Nanobody design against a Cupriavidus HPr domain-containing protein

An arginine projects from a helix of the target, an HPr domain-containing protein from Cupriavidus, beside a strip of valine, alanine and leucine. It offers a binder both a charged tip and a long, partly nonpolar side chain.

Target sequence: MSSPHGLQGRRATRLTTTASQFECNIQLSSNDCAADAKNVSEVMRLSARAGLRLRIQASGPDESVALRVICALLTD

Starting nanobody (VHH): QLQLVESGGGLVQAGGSLRLSCTASGSTTLMGWFRQGPGKEREFVAVIIVSYGETYYVDSVKGRFTISRDNAKNTLYLQMNSLKSEDTAVYYCAADDEEFPGEFYWGKGTRVTVSS

Predicted starting complex, target first:
């Protein structure tokens, strides 16, 4: 979905800050690893695998809005 | 393609208010405001679900900013009260296109400067 370039440094922090505004659980995943989008250390660890496609999943009361906002930011 | 035109930005003193507007050229299912401050990444501010008016805000603006929409004019508003210097940014309108779900379109942005 988004390029690994979109998760480097400040963009990883932006993702985490944005995800934390929503009540739902938000997971980023790639083939063999996953990250809680609200945990910056996990997100940065995942982003270190440059070139991988990412899958975003959300589960909870605001899941649809959260996914749409996060996807908009990852493709800005 | 969906086009978004923002207006209402300007220079305002801290504690002051501004109202931003954004008109969409076509049907949308979600509209919102994002902002990019000097040297920062673009961030989420507020969104509204078109069909039933549900709204979501970033914590830093809750109680100060109100997002709303005039359905007849296909126009989105952001009422910004109690402005702080940290609200200084270019504010972008964003929306999805009902015909092309998953694609987001952005306006050119309107600059808001809050002086102390």
């Amino acid at each position: 979905m988004s390029s690994p370039h979109g998760l480097q440094g400040r963009r990883a922090t932006r993702l985490t800050t944005t995800a934390s505004q929503f009540e739902c659980n938000i997971q980023l995943s790639s083939n063999d690893c996953a990250a809680d989008a609200k945990n910056v250390s996990e997100v940065m660890r995942l982003s270190a695998r440059a070139g991988l496609r990412l899958r975003i999943q959300a589960s909870g009361p605001d899941e649809s809005v959260a996914l749409r906002v996060i996807c908009a930011l990852l493709t800005d | 393609q969906l086009q978004l035109v923002e207006s209402g930005g300007g220079l305002v003193q801290a504690g002051g208010s501004l109202r931003l507007s954004c008109t969409a050229s076509g049907s949308t299912t979600l509209m919102g405001w994002f902002r990019q401050g000097p040297g920062k990444e673009r961030e989420f501010v507020a969104v509204i679900i078109v069909s039933y008016g549900e709204t979501y805000y970033v914590d830093s603006v809750k109680g100060r900013f109100t997002i709303s929409r005039d359905n007849a004019k296909n126009t989105l508003y952001l009422q910004m009260n109690s402005l702080k210097s940290e609200d200084t940014a270019v504010y972008y309108c964003a929306a999805d296109d009902e015909e092309f779900p998953g694609e987001f379109y952005w306006g050119k942005g309107t600059r808001v400067t809050v002086s102390s």

All structures and outcomes here are computed, not measured, with each change judged by its predicted interface. Residues are numbered sequentially along each chain, not by an antibody scheme.

The arginine is target R68. At the start, binder D96 forms a salt bridge with it, T29 hydrogen-bonds to it, and L30 and F104 lie against it. Binder F34, F44, V47, I49, Y56 and W106 cover the adjoining target surface, which includes F22, V65, V69, A72 and L73. Farther along, the binder's framework turn around E41 meets target R10, R11 and R14.

The first mutant, D96Y, ranks better than the start. At the base of the binder's CDR3 loop, tyrosine rests against target R68 where aspartate paired with its charge. Binder E98 takes over the salt bridge and F34 reaches target A72, while T29 loses its hydrogen bond. The likely benefit is that the arginine gains a broad surface to lie on while still having an acidic partner. This mutant becomes the running best.

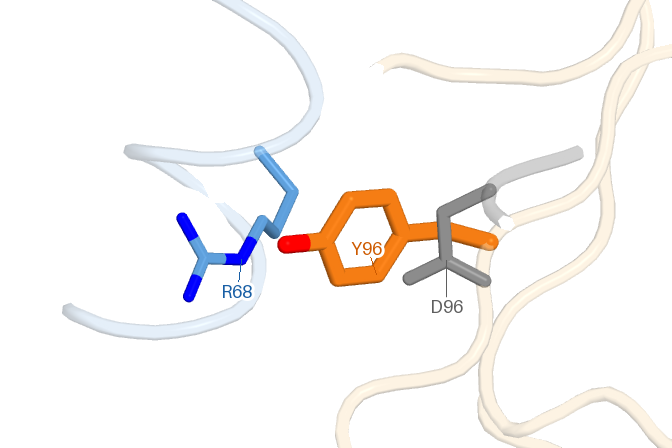
D96Y beside target R68, with the old side chain in gray, the new one in orange and the target residue in blue. Each close-up shows one of several predicted models, with close polar atoms joined by dashes; the text follows the consensus of the predictions, so the two can differ.

V47M+Y96D is predicted to weaken binding greatly. In the running best, binder V47, on the strand leading into CDR2, touches target V69, and Y96 lies against R68. The mutant cannot be placed reliably on the target, so its contacts are unknown. Methionine may crowd V69, but its effect cannot be separated from the return to aspartate.

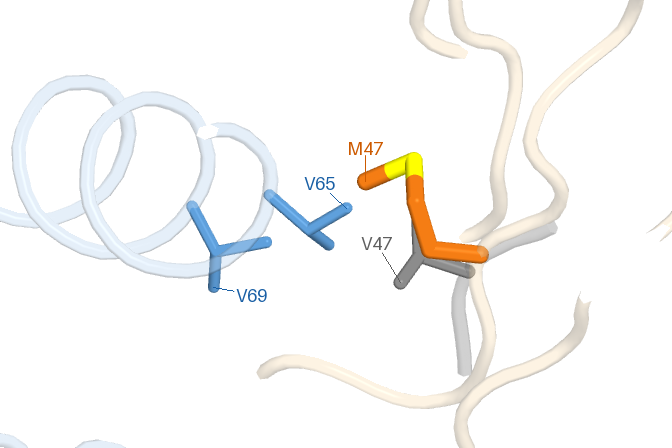
V47M with target V65 and V69.

Y56T ranks far worse than the running best. Binder Y56, just after CDR2, spans target F22, D62 and V65, and with threonine there is no dependable model of the complex. In this sequence, the reach of the large ring appears to help hold that side of the interface.

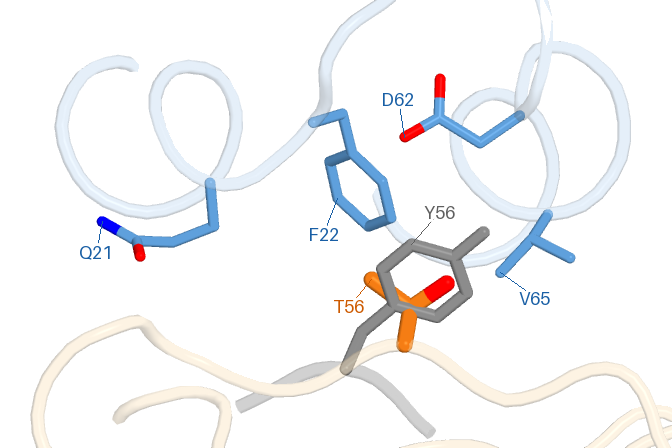
Y56T with target Q21, F22, D62 and V65.

L30I+E103G is expected to reduce affinity sharply. Binder L30, in CDR1, sits against target V65 and R68, whereas E103, in CDR3, has no lasting contact with the target. How the mutant would dock is uncertain. Isoleucine branches closer to the backbone and glycine may loosen the loop, but neither can be singled out from this pair.

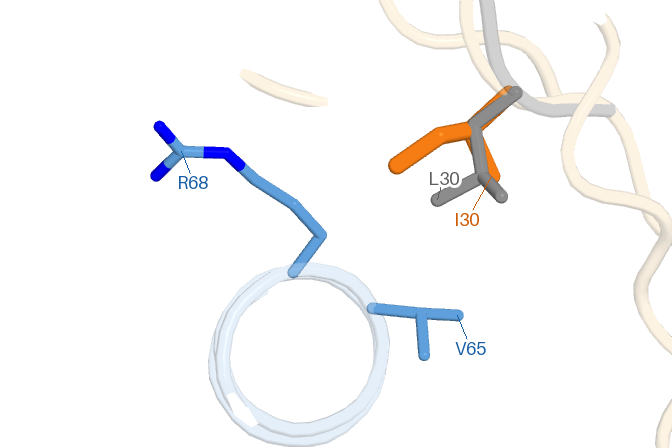
L30I laid onto the earlier design's pose, with target V65 and R68.

P101N is predicted to be harmful. Neither proline nor asparagine at this CDR3 position touches the target consistently, so contacts do not explain the result. Proline may restrain the loop that presents binder E98 and F104 to target R68.

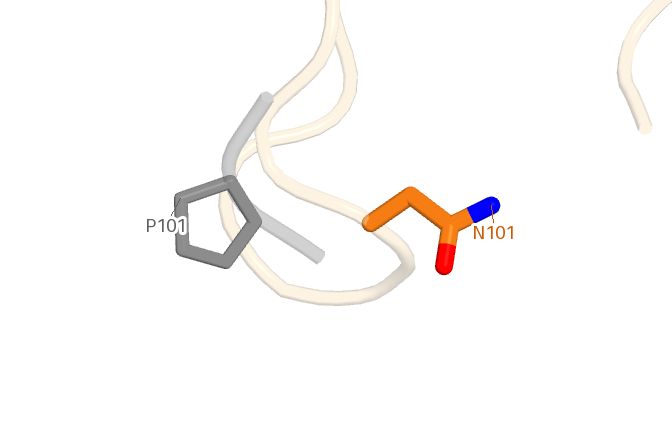
P101N with the old binder laid onto the new pose and no target residue near enough to draw.

With E98P, binding is predicted to weaken drastically. The change removes the binder carboxylate that pairs with target R68, and no trustworthy arrangement of the complex emerges. The lost charge is a plausible cause, although proline could also distort CDR3. The running best still carries only D96Y.

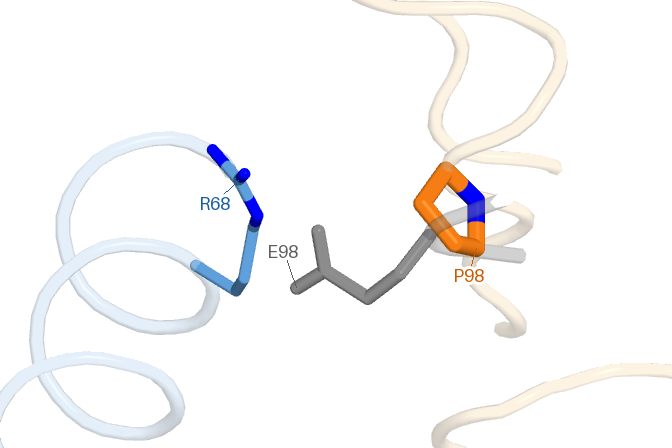
E98P laid onto the earlier design's pose, with target R68.

I49E+F104W is expected to enhance affinity. Near the end of CDR3, tryptophan keeps the phenylalanine's contacts with target R68 and A72 and adds a hydrogen bond to the R68 backbone. Its ring has an NH donor that phenylalanine lacks. At the start of CDR2, binder E49 touches target V65 as isoleucine did. The new hydrogen bond is an appealing explanation, though this mutant does not separate the changes. Both are carried forward.

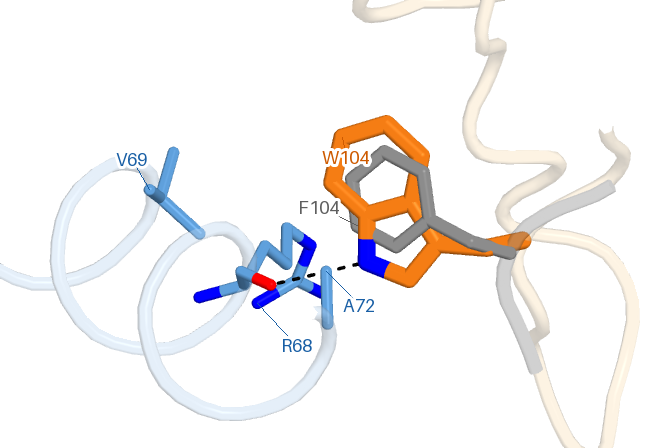
F104W with target R68, V69 and A72.

L30F ranks far worse than the new running best. Binder L30 fits against target V65 and R68, while the phenylalanine version has no well-defined binding position. A rigid aromatic ring is probably too bulky for the space beside this helix.

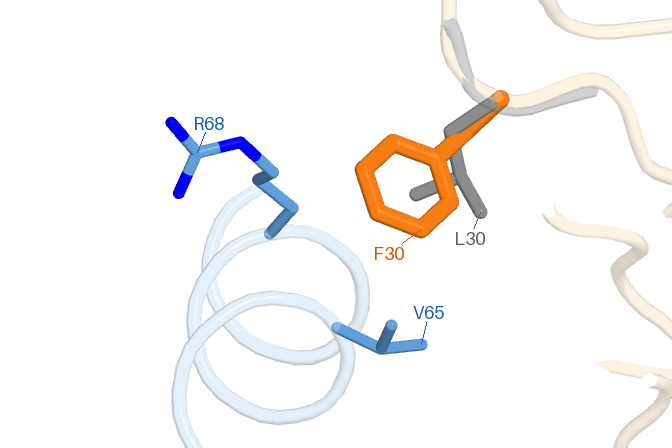
L30F laid onto the earlier design's pose, with target V65 and R68.

Y96L is predicted to be harmless, ranking about level with the running best. Leucine lies against target R68 as tyrosine did. The backbone of binder G102 gains a hydrogen bond to that arginine, while the L30 contact and E98 salt bridge with it disappear. This suggests that position 96 needs nonpolar bulk more than an aromatic ring as such. The running best keeps Y96.

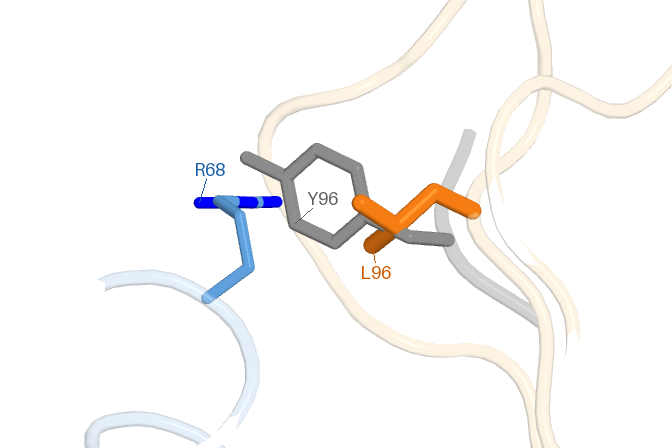
Y96L with target R68.

V47A+E98I is predicted to be very harmful. It shortens the binder side chain that touches target V69 and removes the acid that pairs with R68, and the resulting complex is too uncertain to read. Either loss could account for the outcome.

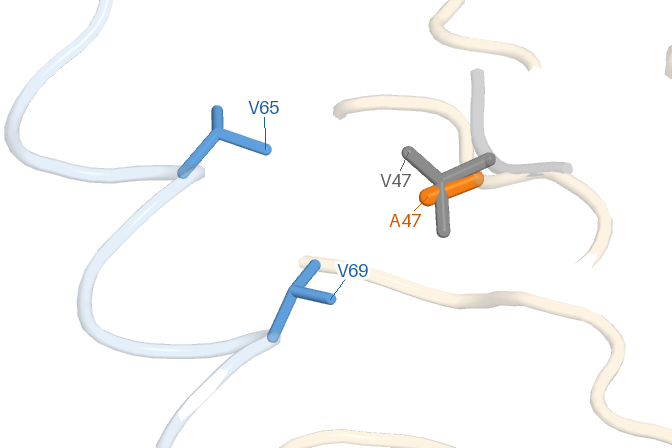
V47A with target V65 and V69.

L30I+Y56T is predicted to strengthen binding. Binder I30 retains the leucine's contacts with target V65 and R68. T56 gives up target D62 and V65, stays against F22 and picks up Q21. Nearby, binder V47 now also reaches target F22 and V65, and W104 reaches V69, as though the surfaces settle closer together. Both changes join the running best.

Each appeared earlier in a mutant that ranked far worse, Y56T alone and L30I with E103G. Here they are together, in a binder that also has E49 and W104. The effect of Y56T evidently depends on the rest of the sequence, although which of these residues makes the difference is unresolved.

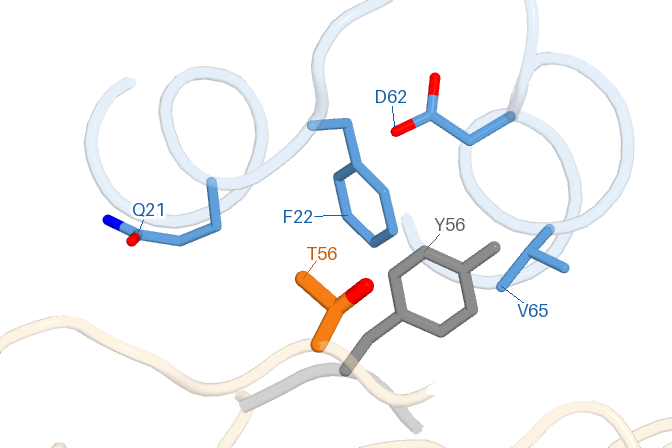
Y56T with target Q21, F22, D62 and V65.

I30L+W104V ranks worse. Binder L30 touches the same target residues as I30, but V104 keeps only A72, losing R68, V69 and the backbone hydrogen bond. Binder T29 gains a hydrogen bond to target R68, and Y96 gains one to its backbone. Against that, the E98 salt bridge breaks, binder F44 leaves target Q21, and V47 leaves F22. Valine seems too small to replace tryptophan, though the change at position 30 may contribute.

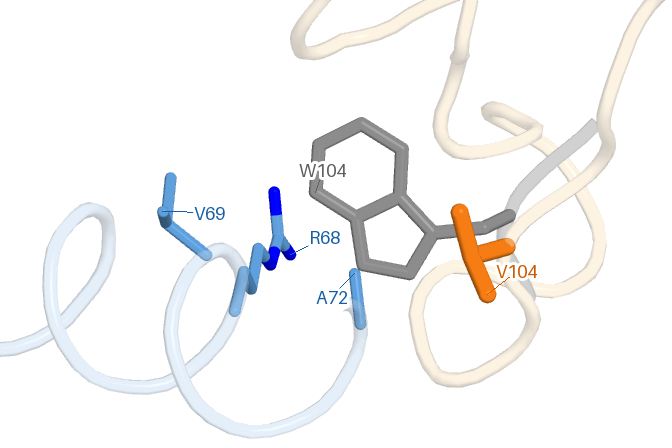
W104V with target R68, V69 and A72.

W104F is expected to reduce affinity by a large margin. Phenylalanine still touches target R68 and A72, but the V69 contact and the hydrogen bond to the R68 backbone are gone. The distant bond from the binder G39 backbone to target R10 is also lost, and binder E41 is no longer close to the like charge of target D76. This single change isolates the value of tryptophan in the running best, which probably comes from both its size and its NH.

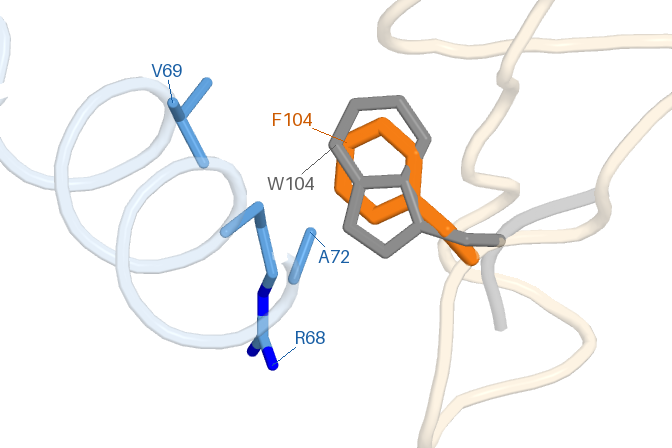
W104F with target R68, V69 and A72.

W104Y ranks far worse, and the mutant has no reliable placement on the target. Tyrosine can donate a hydrogen bond, but from the tip of a narrower ring. It presumably cannot reach the target R68 backbone while covering V69 and A72 as tryptophan does.

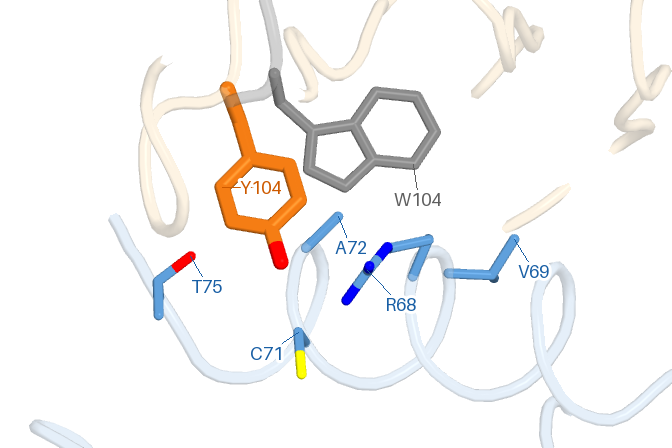
W104Y with target R68, V69, C71, A72 and T75.

Y96E is predicted to weaken binding. Glutamate forms a salt bridge with target R68 in place of the tyrosine's packing. Binder T29 regains its hydrogen bond to R68, and E41 pairs with target R10 and is no longer near D76. However, binder I30 loses target V65 and F34 loses A72. As with the original aspartate, an acid here seems to gain polar contacts at the expense of more useful nonpolar ones.

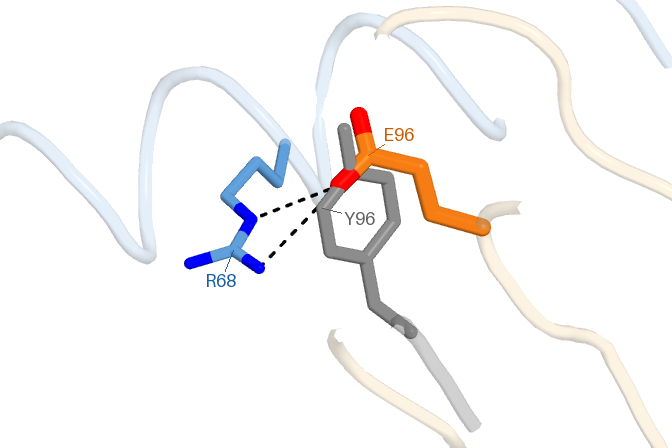
Y96E with target R68.

E98A+W104P is expected to reduce affinity severely. The binder gives up both the acid that pairs with target R68 and the ring that covers R68, V69 and A72, and no credible bound arrangement is found. Proline may also bend CDR3, but the contributions cannot be told apart.

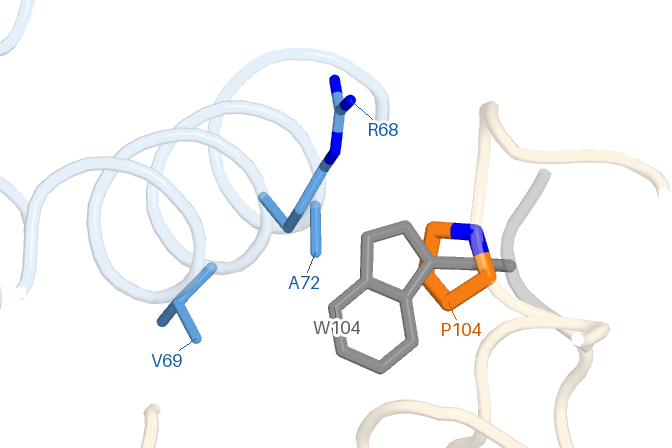
W104P laid onto the earlier design's pose, with target R68, V69 and A72.

The best design overall is L30I+I49E+Y56T+D96Y+F104W. It ranks far better than the start, and its interface is predicted with confidence.

Final sequence: QLQLVESGGGLVQAGGSLRLSCTASGSTTIMGWFRQGPGKEREFVAVIEVSYGETTYVDSVKGRFTISRDNAKNTLYLQMNSLKSEDTAVYYCAAYDEEFPGEWYWGKGTRVTVSS

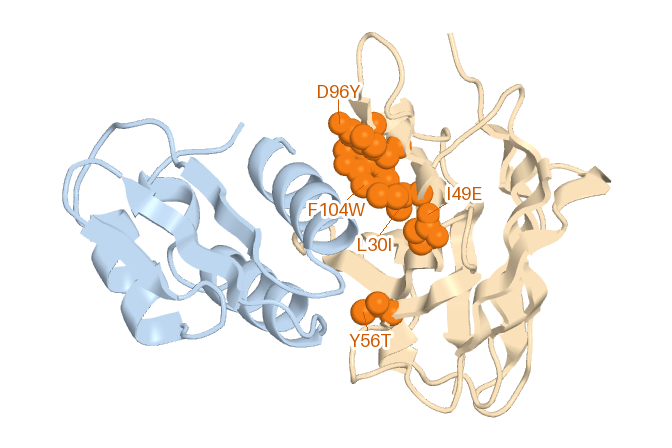
The whole final complex, with the target in pale blue, the binder in pale orange and the side chains that differ from the start as orange spheres.

The predictions favor a binder that surrounds target R68 and covers the nonpolar strip beside it. The clearest preference is for tryptophan at binder position 104, where it bonds to the R68 backbone and lies across R68, V69 and A72. Position 96 does best with a bulky uncharged side chain, tyrosine or leucine, and in the best design the negative charge for R68 comes from E98. Position 30 suits a branched aliphatic residue. A small threonine at 56 is favored only in the company of I30, E49 and W104.

Around this core, the modelled interface uses binder F34, F44, V47 and W106 to cover target T18, F22, V65, V69, A72 and L73. Polar contacts line the edge: binder G39, E41 and R42 meet target R10, R11 and R14, and binder D59 and K62 hydrogen-bond to target Q21. Of these binder residues only V47 is varied, so the preferences of the others are untested.

The predictions argue against an acid at binder position 96, phenylalanine at 30, a smaller side chain at 104 and asparagine in place of P101. They also favor keeping V47 and E98, since every mutant that replaces either ranks far worse, although a second change or an introduced proline complicates each of those cases.